# Minibinder variants against RsmD

The target is 16S rRNA (guanine(966)-N(2))-methyltransferase RsmD.

Target sequence: MTQLLRVHGGELGGRRLSTPKGIRPSQGVVKEAIFNVLAAEVEGARVLDLFAGSGALGIEALSRGAAQATFVESEPRVVAVLKRNLAGLGLDGRARVVIADAARWSELHPTEVGKADLVLLDPPYGDAGLLAEVLAALDRSAAGTVVLEWSGKGPLPDLERLEVHRDRGYGATRLTILSPR

Starting binder: MTNESFDALINKIFDLALELIAKLDKEVAKTGSADFFVTLEVEELDPKDPSKRIVTVTIELVRR

Modelled complex:
């Protein structure tokens, strides 16, 4: 059974999204906070959504004026839901969908990572190793702004190019925005 | 073929690709010799004429 959620703002605001069963949907208040802070950076951006899920974050960016988004998701059944969301919203022409592990894909595609103006991370909670691997790959490959929606538990790795610009709690969720130095 | 029927065919192609990927994932796991990555794309040849689209399923292999 698929749960429903909505695009919050932009030209697709109010439109419905399907969320795969067993995938925790992003909180609306967190999405609003992200895109209020980053409104100018989203316009025309090349977006990379590394733990895409239903596509909620990347689709929100597209709705708010991003030029294109690449969605990385490792689970084929989740990719099927993501593709249906994109098709239903008319976004197929502005989206690429990659079926891959986010850490391995990021490690092996430094040029694609380096082209990203905005990287959206909503990793599964409790996997600090996976998060650290992905952040290190983003840092090495000179990604742009990184938006991390996570549990906030444990330290972030030391990064050379990215530094924390904003860090704020929303209940059990922490929003951390990292920017190139 | 209508635009709705055409879009349904594209979605069917992707569903079949996802089934193939699941089978390939099992085979690759047995060997451990490669990573592979799959990209699904749709391009319109002419944005003002949706009667022709390019559907791309790309499988990239990377030796470990």
């Amino acid at each position: 059974m698929t749960q429903l959620l909505r695009v919050h703002g932009g030209e697709l605001g109010g439109r419905r999204l399907s969320t795969p069963k067993g995938i925790r949907p992003s909180q609306g208040v967190v999405k609003e906070a992200i895109f209020n802070v980053l409104a100018a950076e989203v316009e025309g951006a090349r977006v990379l959504d590394l733990f895409a899920g239903s596509g909620a974050l990347g689709i929100e960016a597209l709705s708010r004026g991003a030029a294109q988004a690449t969605f990385v998701e490792s689970e084929p059944r989740v990719v099927a839901v993501l593709k249906r969301n994109l098709a239903g919203l008319g976004l197929d022409g502005r989206a690429r969908v990659v079926i891959a592990d986010a850490a391995r894909w990021s490690e092996l595609h430094p040029t694609e990572v380096g082209k990203a103006d905005l990287v959206l991370l909503d990793p599964p909670y409790g996997d600090a190793g996976l998060l650290a691997e992905v952040l290190a790959a983003l840092d090495r490959s000179a990604a742009g702004t990184v938006v991390l929606e996570w549990s906030g538990k444990g330290p972030l790795p030391d990064l050379e190019r990215l530094e924390v610009h904003r860090d704020r709690g929303y209940g059990a969720t922490r929003l951390t925005i990292l920017s190139p130095r | 073929m209508t635009n709705e029927s055409f879009d349904a065919l594209i979605n069917k192609i992707f569903d079949l690709a996802l089934e193939l990927i699941a089978k390939l994932d099992k085979e690759v796991a047995k060997t451990g010799s490669a990573d592979f990555f799959v990209t699904l794309e749709v391009e319109e040849l002419d944005p003002k004429d949706p009667s022709k689209r390019i559907v791309t399923v790309t499988i990239e292999l990377v030796r470990r």

Nothing here is measured in a lab: the structures and the effect of each swap are all computed predictions.

## Hydrophobic contacts on the binder's strands and helix

Round 1 makes the swap p.Val62Leu in the binder's second strand, and for binding to the target it is predicted to be neutral. Valine and leucine both rest against target Leu108, so the extra carbon reaches no new partner. The starting design remains the reference, meaning the best design so far, on which each round is built.

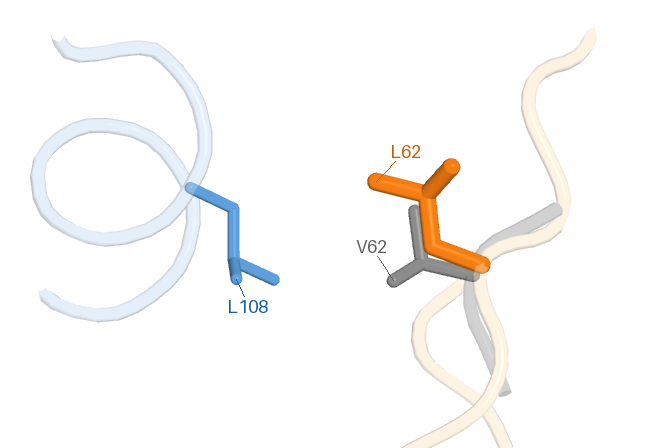
The swap p.Val62Leu beside target Leu108, with the old side chain in gray, the new one in orange and the target in blue. The close-ups each come from a single predicted structure, whose polar contacts are dashed; the discussion ignores those that don't recur across predictions.

Round 2 pairs p.Ile10Lys with p.Leu18Ile, both in the binder's helix. The predicted affinity exceeds that of the reference. Binder Ile10 has no consistent partner, whereas lysine's long, positively charged side chain forms a salt bridge with Asp92 in a target loop. At position 18, isoleucine keeps leucine's contacts with target Pro76, Val79 and Ala80 but gives up Ile99. Elsewhere, binder Leu40 picks up packing against target Val97, and binder Glu44 against target Gly93. The new charge pair is a plausible cause, but the swaps arrive together and neither can claim the gain alone. Both are carried forward.

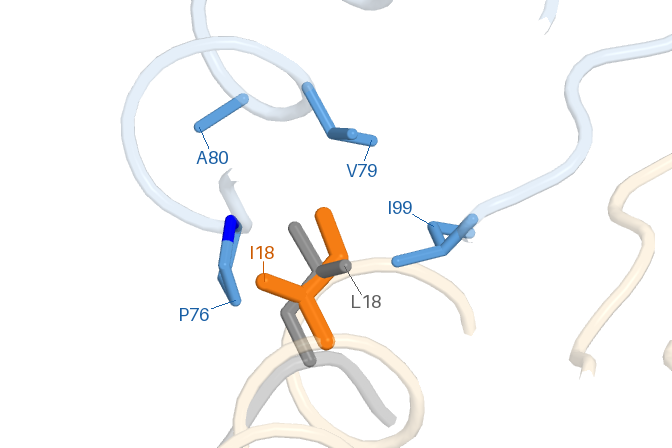
The swap p.Leu18Ile with target Pro76, Val79, Ala80 and Ile99.

## Along the paired strand

Round 3 tries p.Val42Leu in the first strand, and this binder is expected to grip the target about as well as the reference. Valine touches target Asp92, and leucine reaches Gly93 as well. An aspartate and a glycine offer little hydrophobic surface, which may be why the added reach makes no difference. Binder Val42 stays.

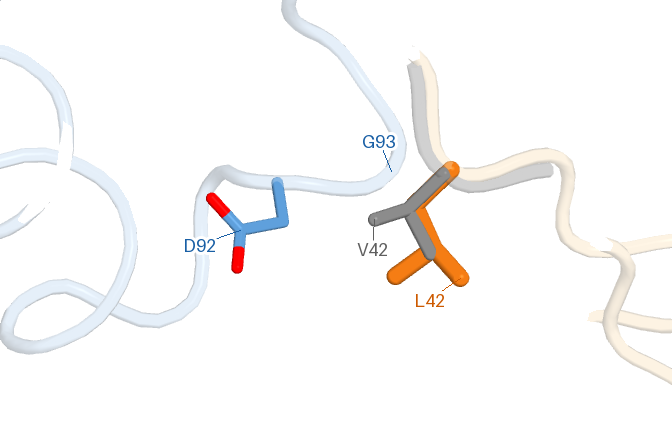
The swap p.Val42Leu next to target Asp92 and Gly93.

Round 4 combines p.Val38Leu and p.Thr39Phe in the same strand, a pair predicted to be detrimental to binding. Binder position 38 still lies against target Ile99 and hydrogen-bonds to it backbone to backbone, as paired strands do. Binder Phe39 meets target Arg96 and Val98, just as threonine does. The losses appear in the helix, where binder Ile18 leaves target Ala80 and binder Ile21 leaves target Ile99. A bulkier strand may nudge the helix away, though either swap could be responsible. Neither is kept.

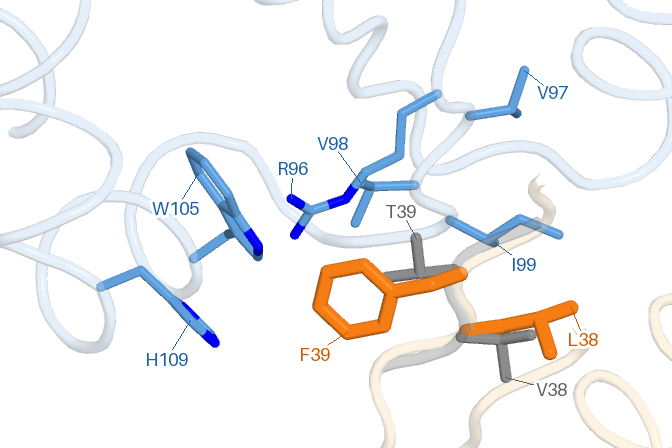
The swaps p.Val38Leu and p.Thr39Phe with target Arg96 through Ile99, Trp105 and His109.

Round 5 changes two acidic residues on this strand through p.Asp35Asn and p.Glu41Arg. The computed affinity trails that of the reference by a wide margin. In the reference, binder Asp35 forms a salt bridge with target Arg104, and binder Glu41 forms one with target Arg96. The variant cannot be placed reliably on the target, so there are no new contacts to read. Asparagine removes one negative charge and arginine reverses the other, which probably suits these target arginines poorly, but the two effects cannot be separated. Both swaps are dropped.

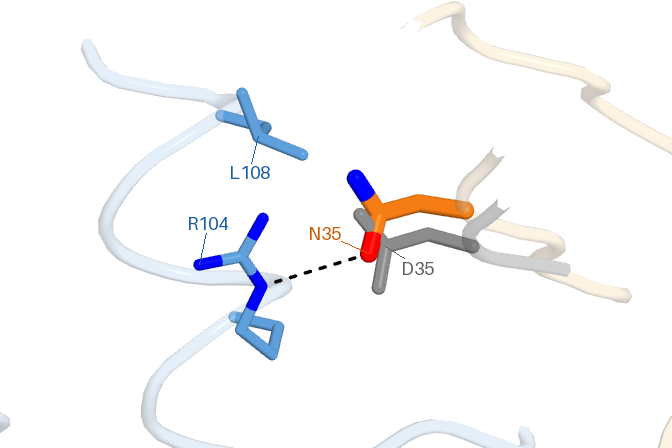
The swap p.Asp35Asn near target Arg104 and Leu108.

Round 6 introduces p.Phe37Gln, also in the first strand, and the binder is predicted to grip the target far worse. The phenylalanine ring nestles among target Ala100, Arg104, Trp105, Leu108 and His109. With glutamine, no trustworthy bound arrangement emerges. A flexible polar amide is presumably a poor substitute for a broad hydrophobic ring in this pocket. The reference keeps Phe37.

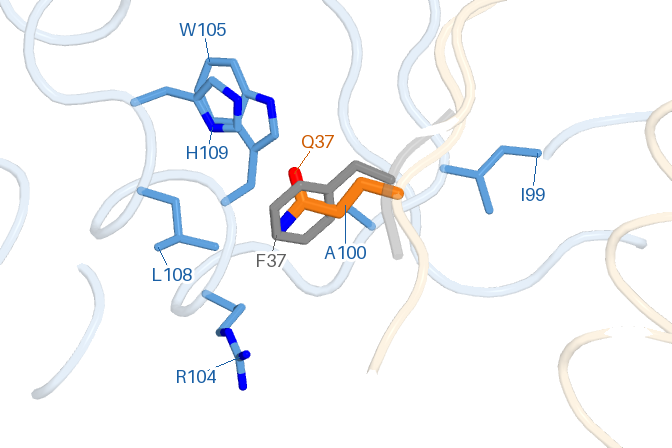
The swap p.Phe37Gln with target Ile99, Ala100, Arg104, Trp105, Leu108 and His109.

## Facing the target's helices

Round 7 brings p.Asp25Gln in the helix together with p.Phe36Leu in the first strand. For binding to the target, the pair is modelled as beneficial. Binder Asp25 makes no lasting contact, while Gln25 hydrogen-bonds to the backbone of target Ser74 and leans on Pro76. Glutamine is longer than aspartate and can donate a hydrogen bond, which likely helps here. Binder position 36 only grazes the target, at Ile99 before the swap and at Ile99 and Ala100 after it. The contacts point toward Gln25, although its effect is not isolated. Both swaps enter the reference.

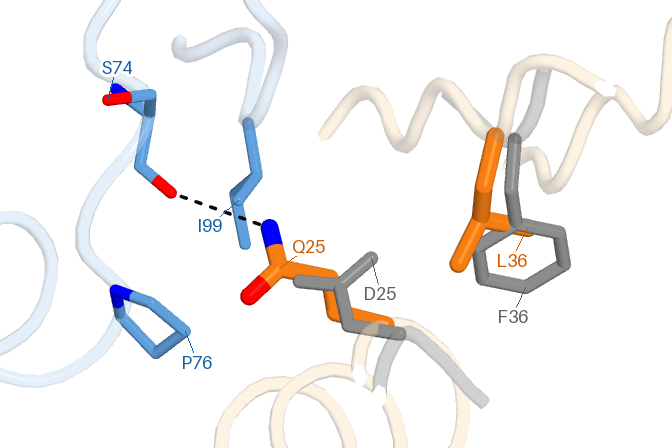
The swaps p.Asp25Gln and p.Phe36Leu with target Ser74, Pro76 and Ile99.

Round 8 is p.Asp35Glu in the first strand, and the predicted affinity falls far below that of the reference. Glutamate retains the salt bridge to target Arg104 but loses aspartate's packing against it. The backbone of binder Arg63 gains a hydrogen bond to that arginine, and the like charge of binder Arg64 is no longer near it. Meanwhile, binder Gln25 loses both target Ser74 and Pro76. Fitting in one more methylene seems to disturb the interface well beyond the swap, suggesting that the charge must come at a particular length. Binder Asp35 stays.

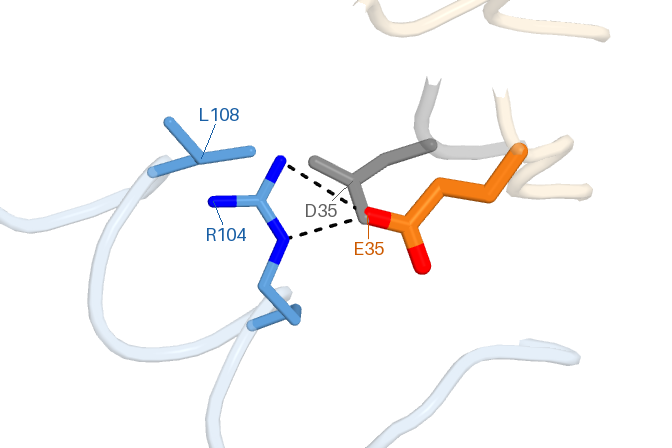
The swap p.Asp35Glu beside target Arg104 and Leu108.

Round 9 puts p.Phe14Trp in the helix, and the binder is expected to grip the target worse. Either ring lies against target Lys83, so the contacts do not explain the drop. The larger indole may simply fit less comfortably, and the swap is not kept.

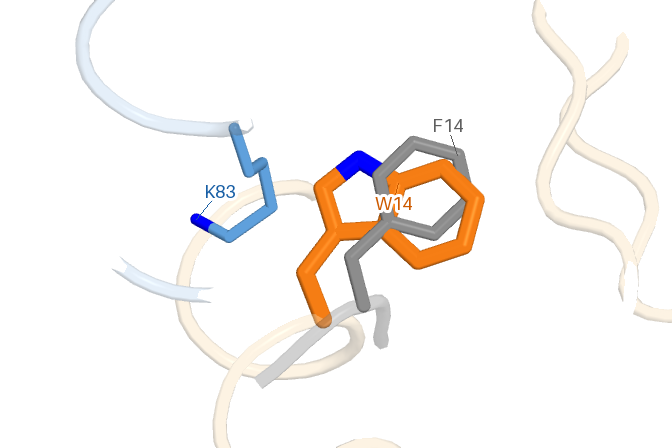
The swap p.Phe14Trp next to target Lys83.

Round 10 returns to the first strand with p.Phe37Val, which is predicted to be strongly detrimental to binding. Valine reaches only target Ala100, leaving Arg104, Trp105, Leu108 and His109 behind. Binder Lys10 also loses its salt bridge to target Asp92, and binder Ile18 loses target Val79. New contacts, from binder Phe14 to target Ala80 and from binder Arg53 to target Asp92, do not compensate. Taken with the glutamine result, this suggests that the pocket needs a side chain that is large as well as hydrophobic. Binder Phe37 is retained.

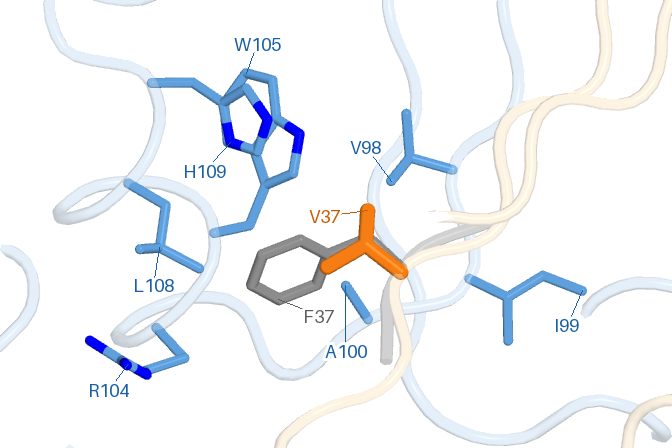
The swap p.Phe37Val among target residues including Ala100, Arg104, Trp105, Leu108 and His109.

## Around target Ile99 and Pro76

Round 11 tests p.Val38Glu in the first strand, and the computed affinity roughly equals that of the reference. Glutamate preserves both the packing and the backbone hydrogen bond with target Ile99. Binder Ile21 additionally meets target Pro76, and binder Leu40 meets target Ile99. This position probably works mainly through its backbone, which would explain why it tolerates such a change in chemistry. The reference keeps Val38.

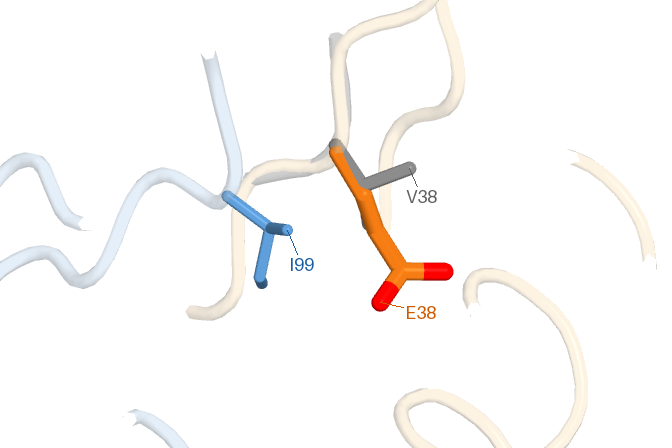
The swap p.Val38Glu beside target Ile99.

Round 12 makes p.Ile21Leu in the helix, and the modelled grip on the target is weaker. Both isomers touch target Ile99, but with leucine present, binder Ile18 slips off target Ala80. Moving the branch farther from the backbone may put bulk where there is little room for it. The swap is dropped.

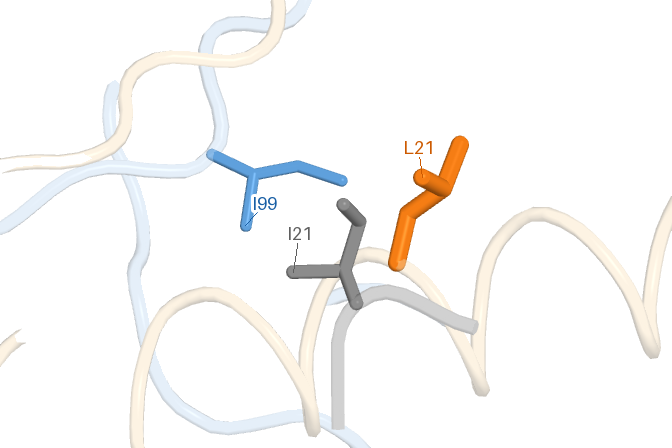
The swap p.Ile21Leu next to target Ile99.

Round 13 joins p.Ile18Val in the helix with p.Thr39Phe in the first strand. For binding, the combination is predicted to be highly detrimental. The shorter binder Val18 holds target Pro76 but loses Val79 and Ala80, while binder Phe39 holds target Val98 but loses Arg96. Thinner packing against the target's helix is a reasonable explanation. However, Phe39 also features in the losing variant of round 4, so the blame cannot go to valine alone. Neither swap is carried forward.

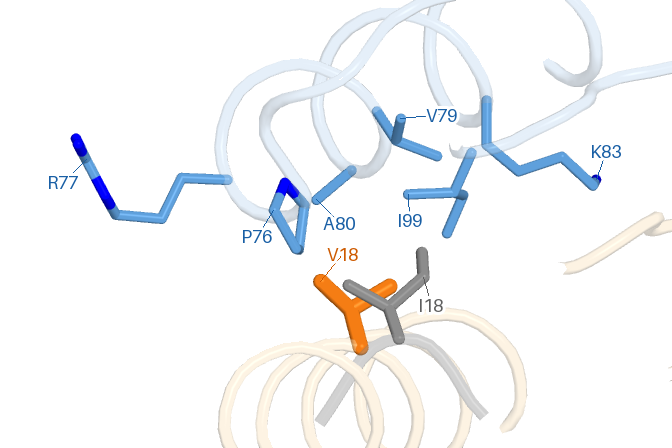
The swap p.Ile18Val with nearby target residues including Pro76, Val79 and Ala80.

Round 14 makes p.Ile21Ala in the helix, and the predicted affinity far exceeds that of the reference. Alanine's lone methyl group still contacts target Ile99, and binder Asp35 gains packing against target Leu108. Together with the leucine result, this suggests a tight spot where trimming the side chain lets the binder settle more snugly. Alanine also favors helices, but so does leucine, making size the likelier reason. This variant becomes the reference.

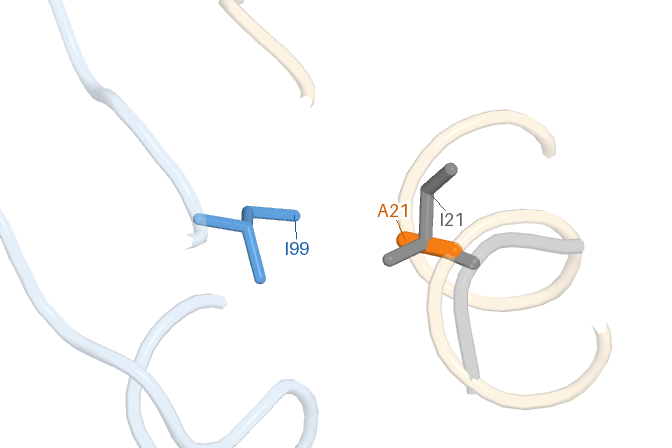
The swap p.Ile21Ala beside target Ile99.

## Near target Arg96 and the adjoining loop

Round 15 places p.Glu41Tyr in the first strand, and the binder is expected to grip the target about the same. In the current reference, Glu41 simply rests against target Arg96, and tyrosine does likewise. Binder Thr39 loses its packing with target Arg96, as does binder Leu40 with target Val97, at no evident net cost. A negative charge therefore seems dispensable at position 41. The reference is unchanged.

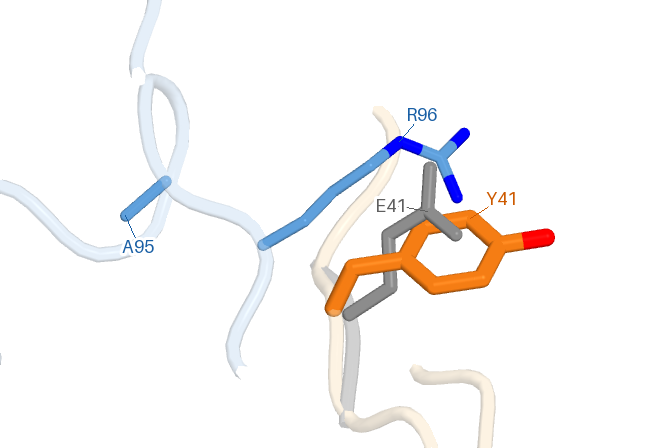
The swap p.Glu41Tyr with target Ala95 and Arg96.

Round 16 couples p.Glu41Leu and p.Glu44Ile on that strand. The computed affinity lags far behind that of the reference. Binder Leu41 touches target Val98 in addition to Arg96, and binder position 44 moves from target Gly93 to Asp92 as the binder shifts on the surface. Binder Phe14 now meets target Val97, binder Thr39 meets target Ala100, and binder Leu40 makes a backbone hydrogen bond with target Ile99. Binder Asp35 loses its salt bridge and packing with target Arg104, along with its contact to Leu108. Replacing both glutamates with hydrophobic residues may favor a slipped strand pairing, though neither swap is tested alone. Both are discarded.

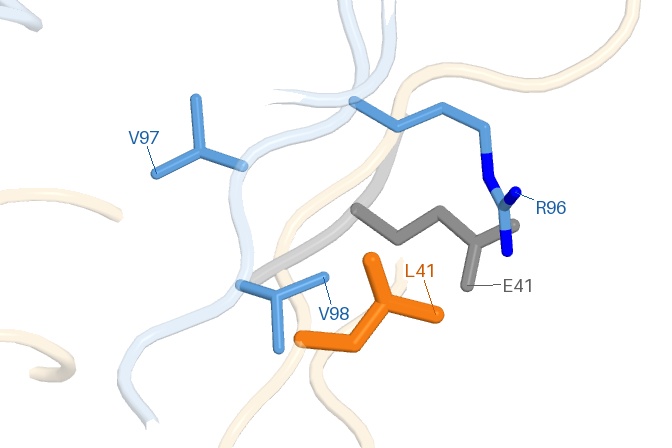
The swap p.Glu41Leu with target Arg96, Val97 and Val98, showing the old binder laid onto the new pose.

## What RsmD asks of a binder

The best design overall comes from round 14 and is predicted to bind far better than the start. It carries p.Ile10Lys, p.Leu18Ile, p.Ile21Ala, p.Asp25Gln and p.Phe36Leu.

Final binder: MTNESFDALKNKIFDLAIELAAKLQKEVAKTGSADLFVTLEVEELDPKDPSKRIVTVTIELVRR

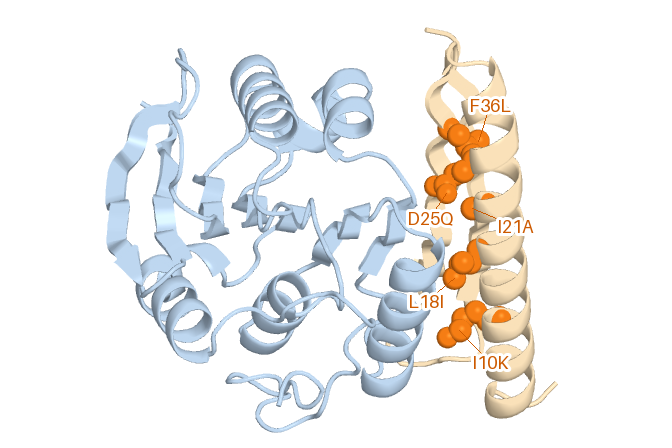
The whole final complex, with the target in pale blue, the binder in pale orange and the side chains that differ from the start as orange spheres.

The predictions favor a binder strand whose positions 38 and 40 pair through the backbone with target Ile99 and Val97. Its most demanding side chains appear to be a large aromatic at 37, in the pocket around target Trp105, and a short acid at 35, against target Arg104. On the binder's helix, they favor phenylalanine over tryptophan at 14 and a small residue at 21. The best design also has lysine at 10 facing target Asp92, isoleucine at 18 covering target Pro76, Val79 and Ala80, and glutamine at 25 reaching target Ser74, though each comes from a paired swap.

The single swaps at binder positions 38, 41, 42 and 62 make little predicted difference. The predictions argue against a small or polar residue at 37, a longer acid at 35 and bulk at 21. With less certainty about which swap is at fault, they also disfavor phenylalanine at 39, valine at 18 and removing the strand's acidic residues in pairs.